Target, an Agenet domain-containing protein from malvids (possibly a single domain of it): MAIFEKGDKVEVCSKEQGFLGSYYEATVINPIDGGEYQVQYKNLVTDDMSQQLIETVTAEELRPLPPLMKRPNEFWCTEEVDVFDNDGWWVGTVVGRQKKRYKVYFASCDQTLWFPIFKLRRHLNWCNGKWFSSNKRAAETQFEHLIIQKKANLSCQN

Starting binder, a nanobody: QVQLVESGGGLVQAGGSLRLSCTASGRTSSIKIMAWFRQAPGKERDRVSAIGRGGIFIWYHDSVKGRFTISRDNAKNTVYLQMNSLKPEDTAVYYCAAGKSGPQFSEESYNYWGQGTQVTVSS

Backbone model:
Amino acid sequence: MAIFEKGDKVEVCSKEQGFLGSYYEATVINPIDGGEYQVQYKNLVTDDMSQQLIETVTAEELRPLPPLMKRPNEFWCTEEVDVFDNDGWWVGTVVGRQKKRYKVYFASCDQTLWFPIFKLRRHLNWCNGKWFSSNKRAAETQFEHLIIQKKANLSCQN
Amino acid sequence: QVQLVESGGGLVQAGGSLRLSCTASGRTSSIKIMAWFRQAPGKERDRVSAIGRGGIFIWYHDSVKGRFTISRDNAKNTVYLQMNSLKPEDTAVYYCAAGKSGPQFSEESYNYWGQGTQVTVSS
């Protein structure tokens, strides 16, 4: 299990219905005995909208905040991306493009939707304490990247 | 500031289908989530389904999973609830609701409510 400390920026990968395949940014405010953490969300608020939401989550529901990466000028078909929607990031697969708009398939809800490029980021996997990129560049090897990506998928979230 | 109008309710036999519609008008740009709630006489109002603004967040109450499908048409500011395999226990007034917060579950997080549409499922 990952060890997080007070002040660490993390993403919550909730197992609750509706949130599967999502990442919501939060900050660790209290590590708790038994592998739990009290976190405060960046963008989710309490029901009365008075303050940022605080929840207790398990270590299995957390990953570190991904490394800051410059958004690329374009994404490729079959590339895994995260799409920012409803105050969080959602894992999807690029299945089409028209100018700077991308058609993205979301396994979490079995839907294909269009988003502008500024809503997208490259998807990174966190597994066994390491970041893995599924991001491949080169149209010639795109089929090989899909096979490699499927075979190497050891993610605990998704 | 935001008005919600439901339609599509009615009487249907058990096993049948209905499609509810909810159209939002007014200052809809602040809405982050839309949901369907239902209330039978003498019971508390429960959230049936919810959908986020972009359409990716989707939630169903366990009692309707696999039977009901929520969807949206952003061009028309309309959310739909396709209700299949209806049962007598689905009988209720169905309310459309919209919230300015993200995907919170309590009805207190919903700022705007429709008038409701009756759904009656006969055995």

The target site combines an aromatic patch (F19, W90, F106, F115), a polar stretch (D85, N86, D87) and a loop carrying V45, D47 and M49. The nanobody meets these mainly through its binding loops, CDR1, CDR2 and CDR3. Numbering is sequential along each chain and follows no antibody scheme.

None of these binders has been made or tested, so all structures and binding outcomes are computed. Each step compares a mutation with the working design, the best one so far.

## Step 1: I56->R

Would you estimate that I56->R improves, impairs or maintains binding?

Result: It is predicted to impair binding. In CDR2, I56 nestles against the target's D85, W90, F106 and F115. With arginine, the binder cannot be placed reliably. A long, charged side chain probably suits this largely aromatic pocket poorly, despite the nearby aspartate.

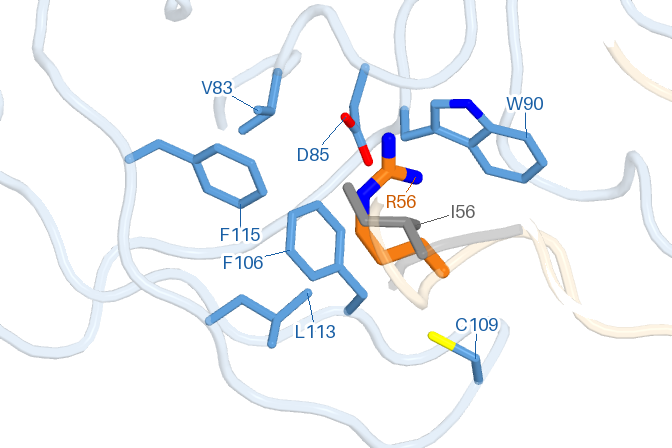
I56->R, with the old side chain in gray, the new one in orange and target residues, including D85, W90, F106 and F115, in blue. The close-ups each come from a single predicted structure, whose polar contacts are dashed; a bond that most other predictions lack is treated as absent in the text.

## Step 2: I56->Y

Is binding impaired by I56->Y?

Result: Yes, predicted binding is impaired, and again no dependable pose emerges. Tyrosine can stack with aromatic rings, but it may be too large and flat for the space that isoleucine fills.

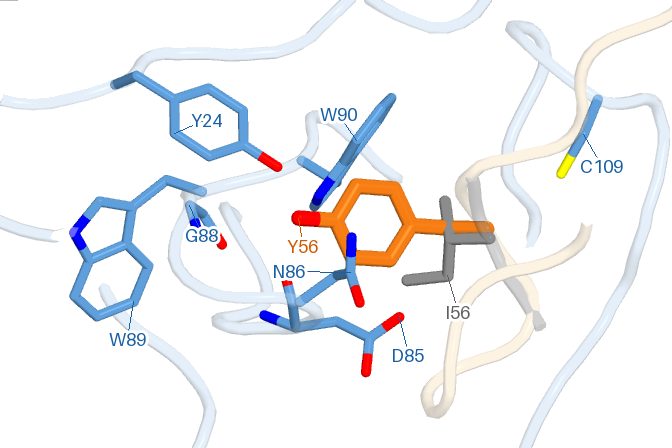
I56->Y, overlaid on the earlier pose, near target residues Y24, D85, N86 and W90.

## Step 3: F57->S

Does F57->S bring about stronger binding than that of the working design?

Result: No, modelled binding weakens. F57 of CDR2 lies against the target's G18, F19 and W90, whereas the serine variant's placement is uncertain. A small polar side chain presumably cannot replace the ring's broad nonpolar face.

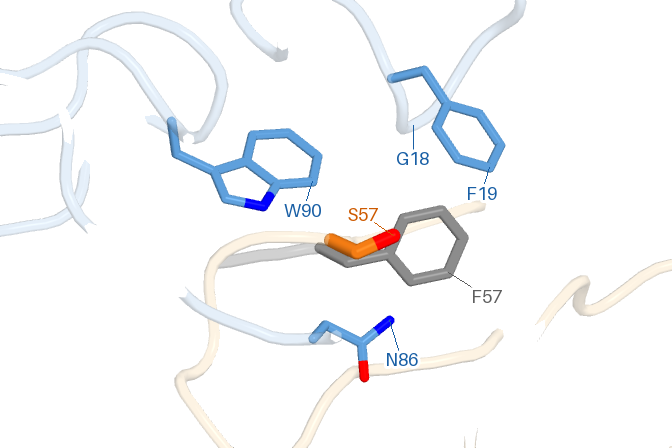
F57->S, overlaid on the earlier pose, with target residues G18, F19, N86 and W90.

## Step 4: K32->Y

If the K32->Y variant were built, would it beat the working design at binding the target?

Result: Probably not; it is expected to fall short. In CDR1, K32 rests against the target's D87 and forms a salt bridge with it. Tyrosine lacks the positive charge, which may be why no clear binding arrangement is found.

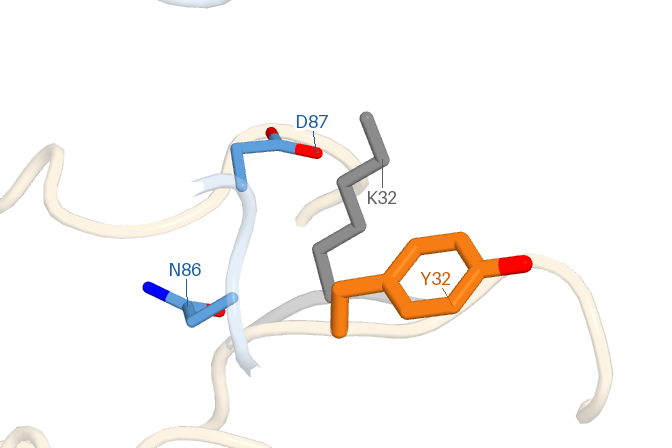
K32->Y, overlaid on the earlier pose, beside target residues N86 and D87.

## Step 5: R53->N

Is R53->N likely to improve, impair or maintain binding?

Result: Predicted binding improves. R53 of CDR2 only grazes the target's D85 and N86, while the shorter asparagine hydrogen-bonds to N86. Elsewhere, binder S109 gains a hydrogen bond to target D47, and framework residue K65 leaves target Q17. A compact amide seems better matched to this polar stretch. N53 joins the working design.

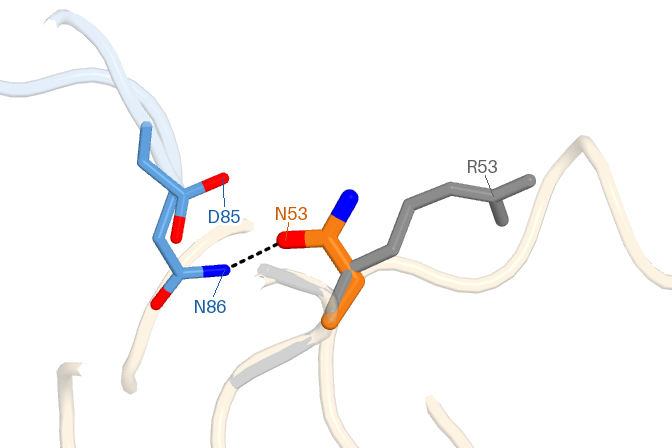
R53->N beside target residues D85 and N86.

## Step 6: G54->Y

Does binding suffer with G54->Y?

Result: Yes, it is predicted to suffer. The backbone of G54, in CDR2, hydrogen-bonds to target D85. Tyrosine instead presses against the target's D85 and F115, and the hydrogen bonds just gained by binder N53 and S109 disappear. The added packing apparently does not repay those losses.

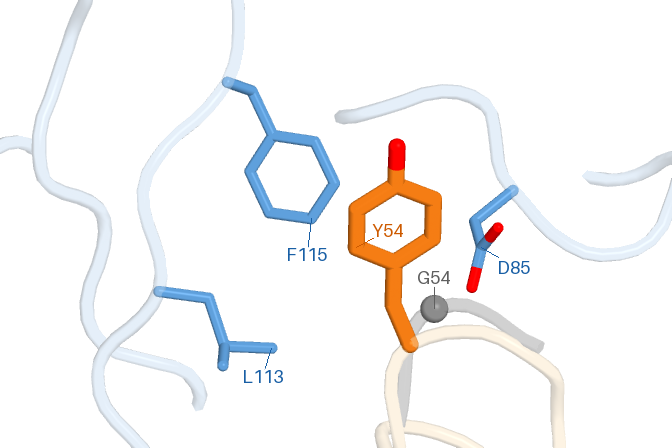
G54->Y with target residues D85, L113 and F115.

## Step 7: Q104->K

Does Q104->K give stronger binding than the working design has?

Result: Yes, far stronger binding is predicted. Both glutamine and lysine at this CDR3 position hydrogen-bond to the backbone of target V45, and binder K100 now also meets target M49. So small a change hardly explains the size of the gain, though a positive charge may suit the acidic surroundings, including target D47. K104 is carried forward.

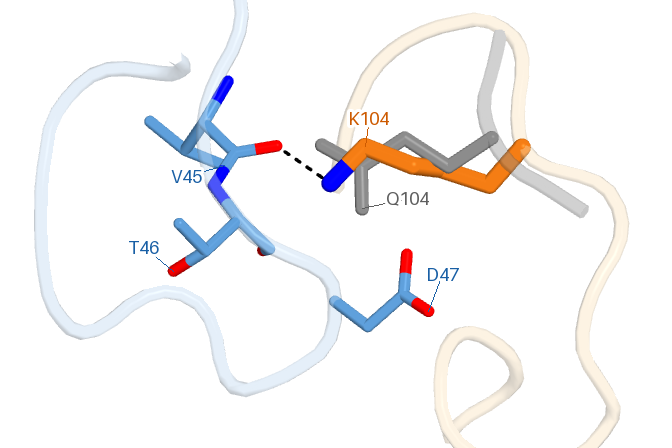
Q104->K beside target residues V45, T46 and D47.

## Step 8: G55->P

Would a G55->P variant outdo the working design at binding?

Result: Probably not; its computed binding is weaker. In the working design, G55 of CDR2 makes little contact. Proline reaches the target's L113 and F115 and forms a backbone hydrogen bond with Q111, but the pose shifts. Binder I56 and K100 gain contacts, while G54 loses its bond to target D85, and K32 loses its bond to target N86 and its packing against D87. The loop may need glycine's backbone freedom.

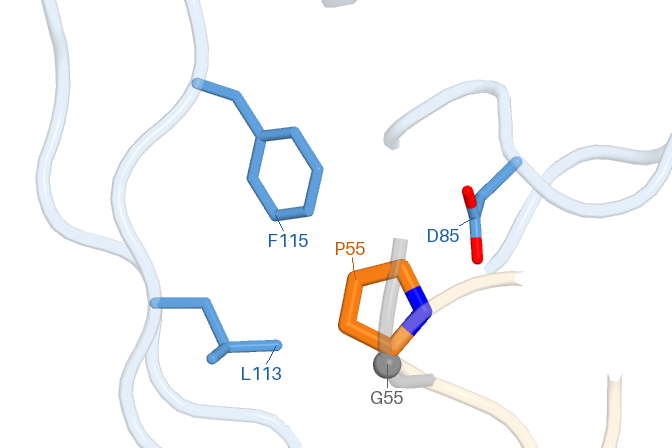
G55->P with target residues D85, L113 and F115.

## Step 9: K32->H

What would you expect of K32->H: better, worse or unchanged binding?

Result: Much worse binding is predicted. Lysine provides a salt bridge to target D87 and a backbone hydrogen bond to N86, while the shorter, mostly neutral histidine scarcely reaches either. The binder shifts, giving P103 new contacts but separating Y60 from target Q17 and K100 from target M49. Together with step 4, this suggests that the charge pair matters.

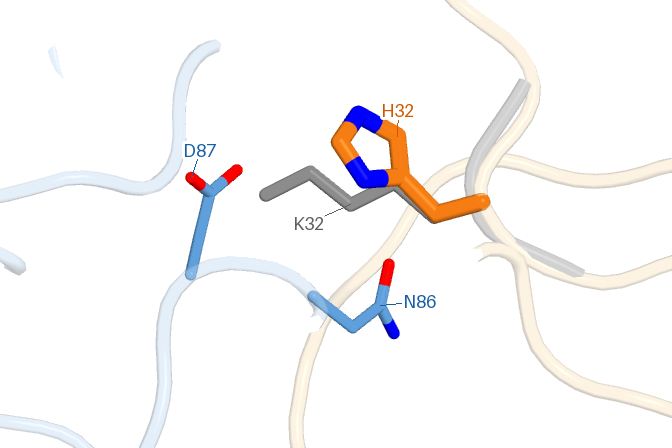
K32->H, with the old binder overlaid on the new pose, near target residues N86 and D87.

## Step 10: P103->L

Is binding impaired by P103->L?

Result: No, predicted binding is roughly preserved. In CDR3, leucine keeps proline's contacts with the target's F19 and N86 and adds W90, but binder K32 loses its packing against target D87. The gain and loss may cancel. The working design keeps P103.

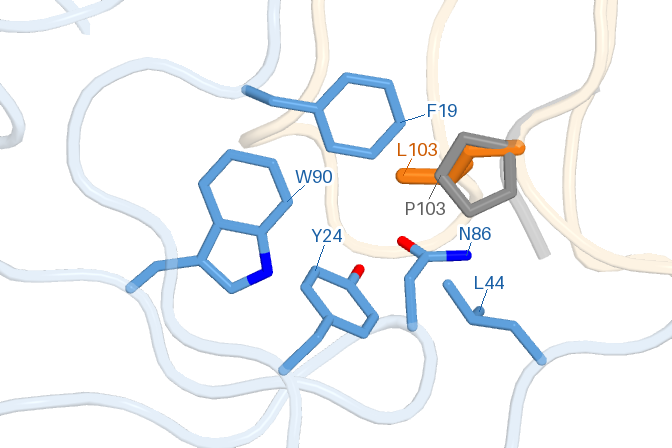
P103->L among target residues F19, N86 and W90.

## Step 11: G55->N

Does G55->N strengthen binding relative to the working design?

Result: No, modelled binding weakens. Asparagine makes a backbone hydrogen bond to target D85, and binder S30 and I56 gain contacts. However, the pose shifts, and binder K32 and G54 lose the same interactions as with proline. Two unlike replacements have a similar effect, suggesting that glycine's small size or flexibility matters here.

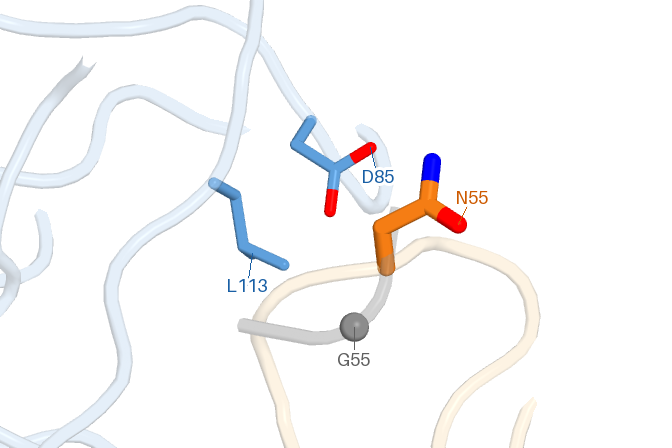
G55->N beside target residues D85 and L113.

## Step 12: P103->V

If built, would the P103->V variant bind better than the working design?

Result: Probably not; it is predicted to fall short. Valine only brushes the target's F19, L44 and N86. Binder I56 and G102 gain backbone hydrogen bonds, but K32 loses its bond to target N86, and W59 and Y60 let go of target Q17. Branched close to the backbone, valine may fit less well than proline or leucine.

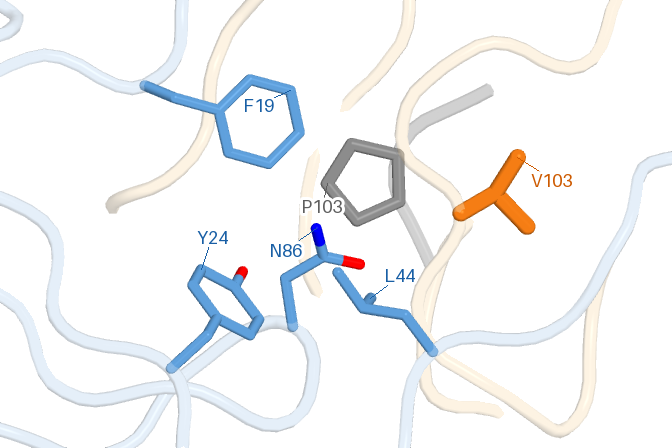
P103->V with target residues F19, Y24, L44 and N86.

## Step 13: P103->R

Would you expect P103->R to improve, impair or maintain binding?

Result: It is expected to impair binding. Arginine forms salt bridges with the target's E16 and E55, hydrogen-bonds to S14 and lies along F19, Y41 and L44. Other binder residues also gain contacts, although K32 loses its backbone bond to target N86. The contacts do not readily explain this outcome.

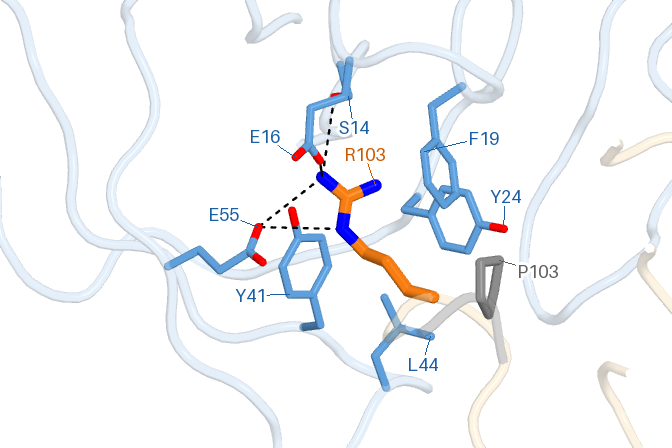
P103->R among target residues S14, E16, F19, Y41 and E55.

## Step 14: S101->Y

Does S101->Y harm binding?

Result: Yes, computed binding is weaker. Tyrosine at this CDR3 position settles against the target's V45 and M49, which serine hardly reaches. Yet binder K100 loses its packing against target M49, as does K32 against target D87. The ring may displace contacts worth more than its own.

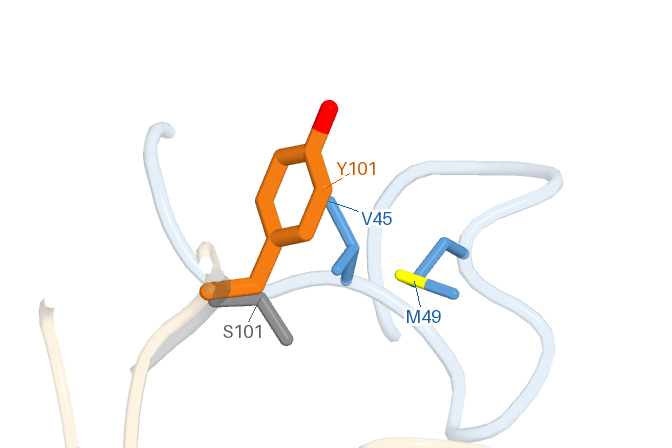
S101->Y beside target residues V45 and M49.

## Step 15: F105->V

Does F105->V bring about stronger binding than that of the working design?

Result: Yes, predicted binding is far stronger. F105 of CDR3 leans on target F19, whereas valine only skims target D47. The gains appear next door: binder S101 now meets target D47, and K104 lies against the target's Y41 and L53, although K32 loses its packing against target D87. Removing the bulky ring may let CDR3 settle more closely. V105 is kept.

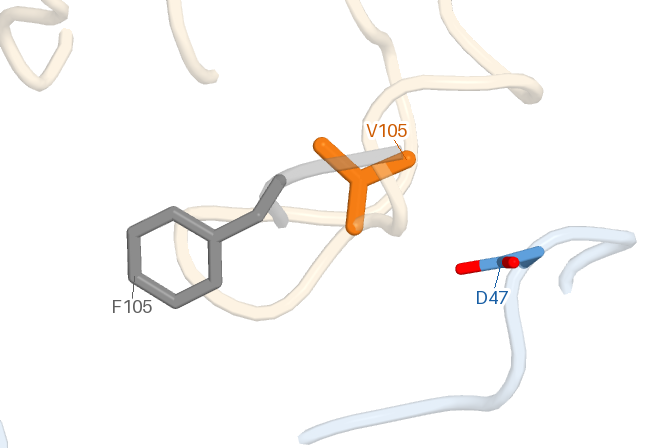
F105->V, with the old binder overlaid on the new pose, near target residue D47.

## The resulting design

The best design overall carries R53->N/Q104->K/F105->V. It is predicted to bind far better than the starting nanobody, and its interface is modelled with confidence.

Final sequence: QVQLVESGGGLVQAGGSLRLSCTASGRTSSIKIMAWFRQAPGKERDRVSAIGNGGIFIWYHDSVKGRFTISRDNAKNTVYLQMNSLKPEDTAVYYCAAGKSGPKVSEESYNYWGQGTQVTVSS

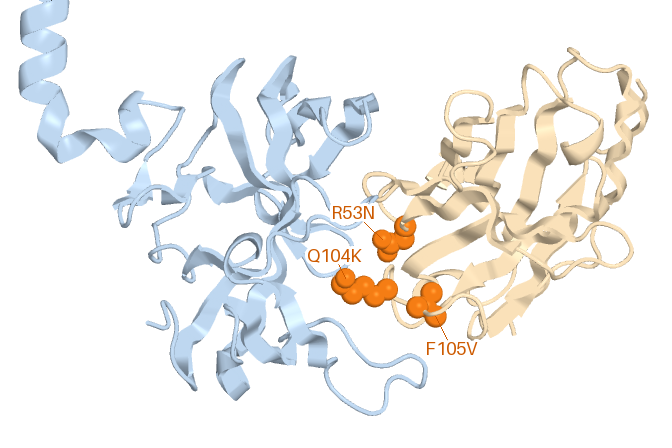
The whole final complex, with the target in pale blue, the binder in pale orange and the side chains changed from the start as orange spheres.

## What this target wants

At the target's aromatic patch, the predictions favor nonpolar side chains of fitting shape: binder I56 and F57, with proline or leucine at 103. Along the target's D85 to D87, they favor a positive K32, a short hydrogen-bonding N53, and glycines at 54 and 55. Binder W59 and Y60 add contacts with target Q17.

In CDR3, they favor lysine at 104 beside a compact valine at 105. In the final model, K104 forms salt bridges with the target's E16 and E55 and lies along F19, Y41, L44 and L53. Binder serines 101, 106 and 109 gather around target D47, while K100 meets target M49.

The predictions argue against arginine or tyrosine at binder position 56, serine at 57, valine or arginine at 103, and tyrosine at 101, and against replacing K32 or either of those glycines. Extra contacts at a mutated position often come with losses elsewhere, so judge each mutation across the whole interface.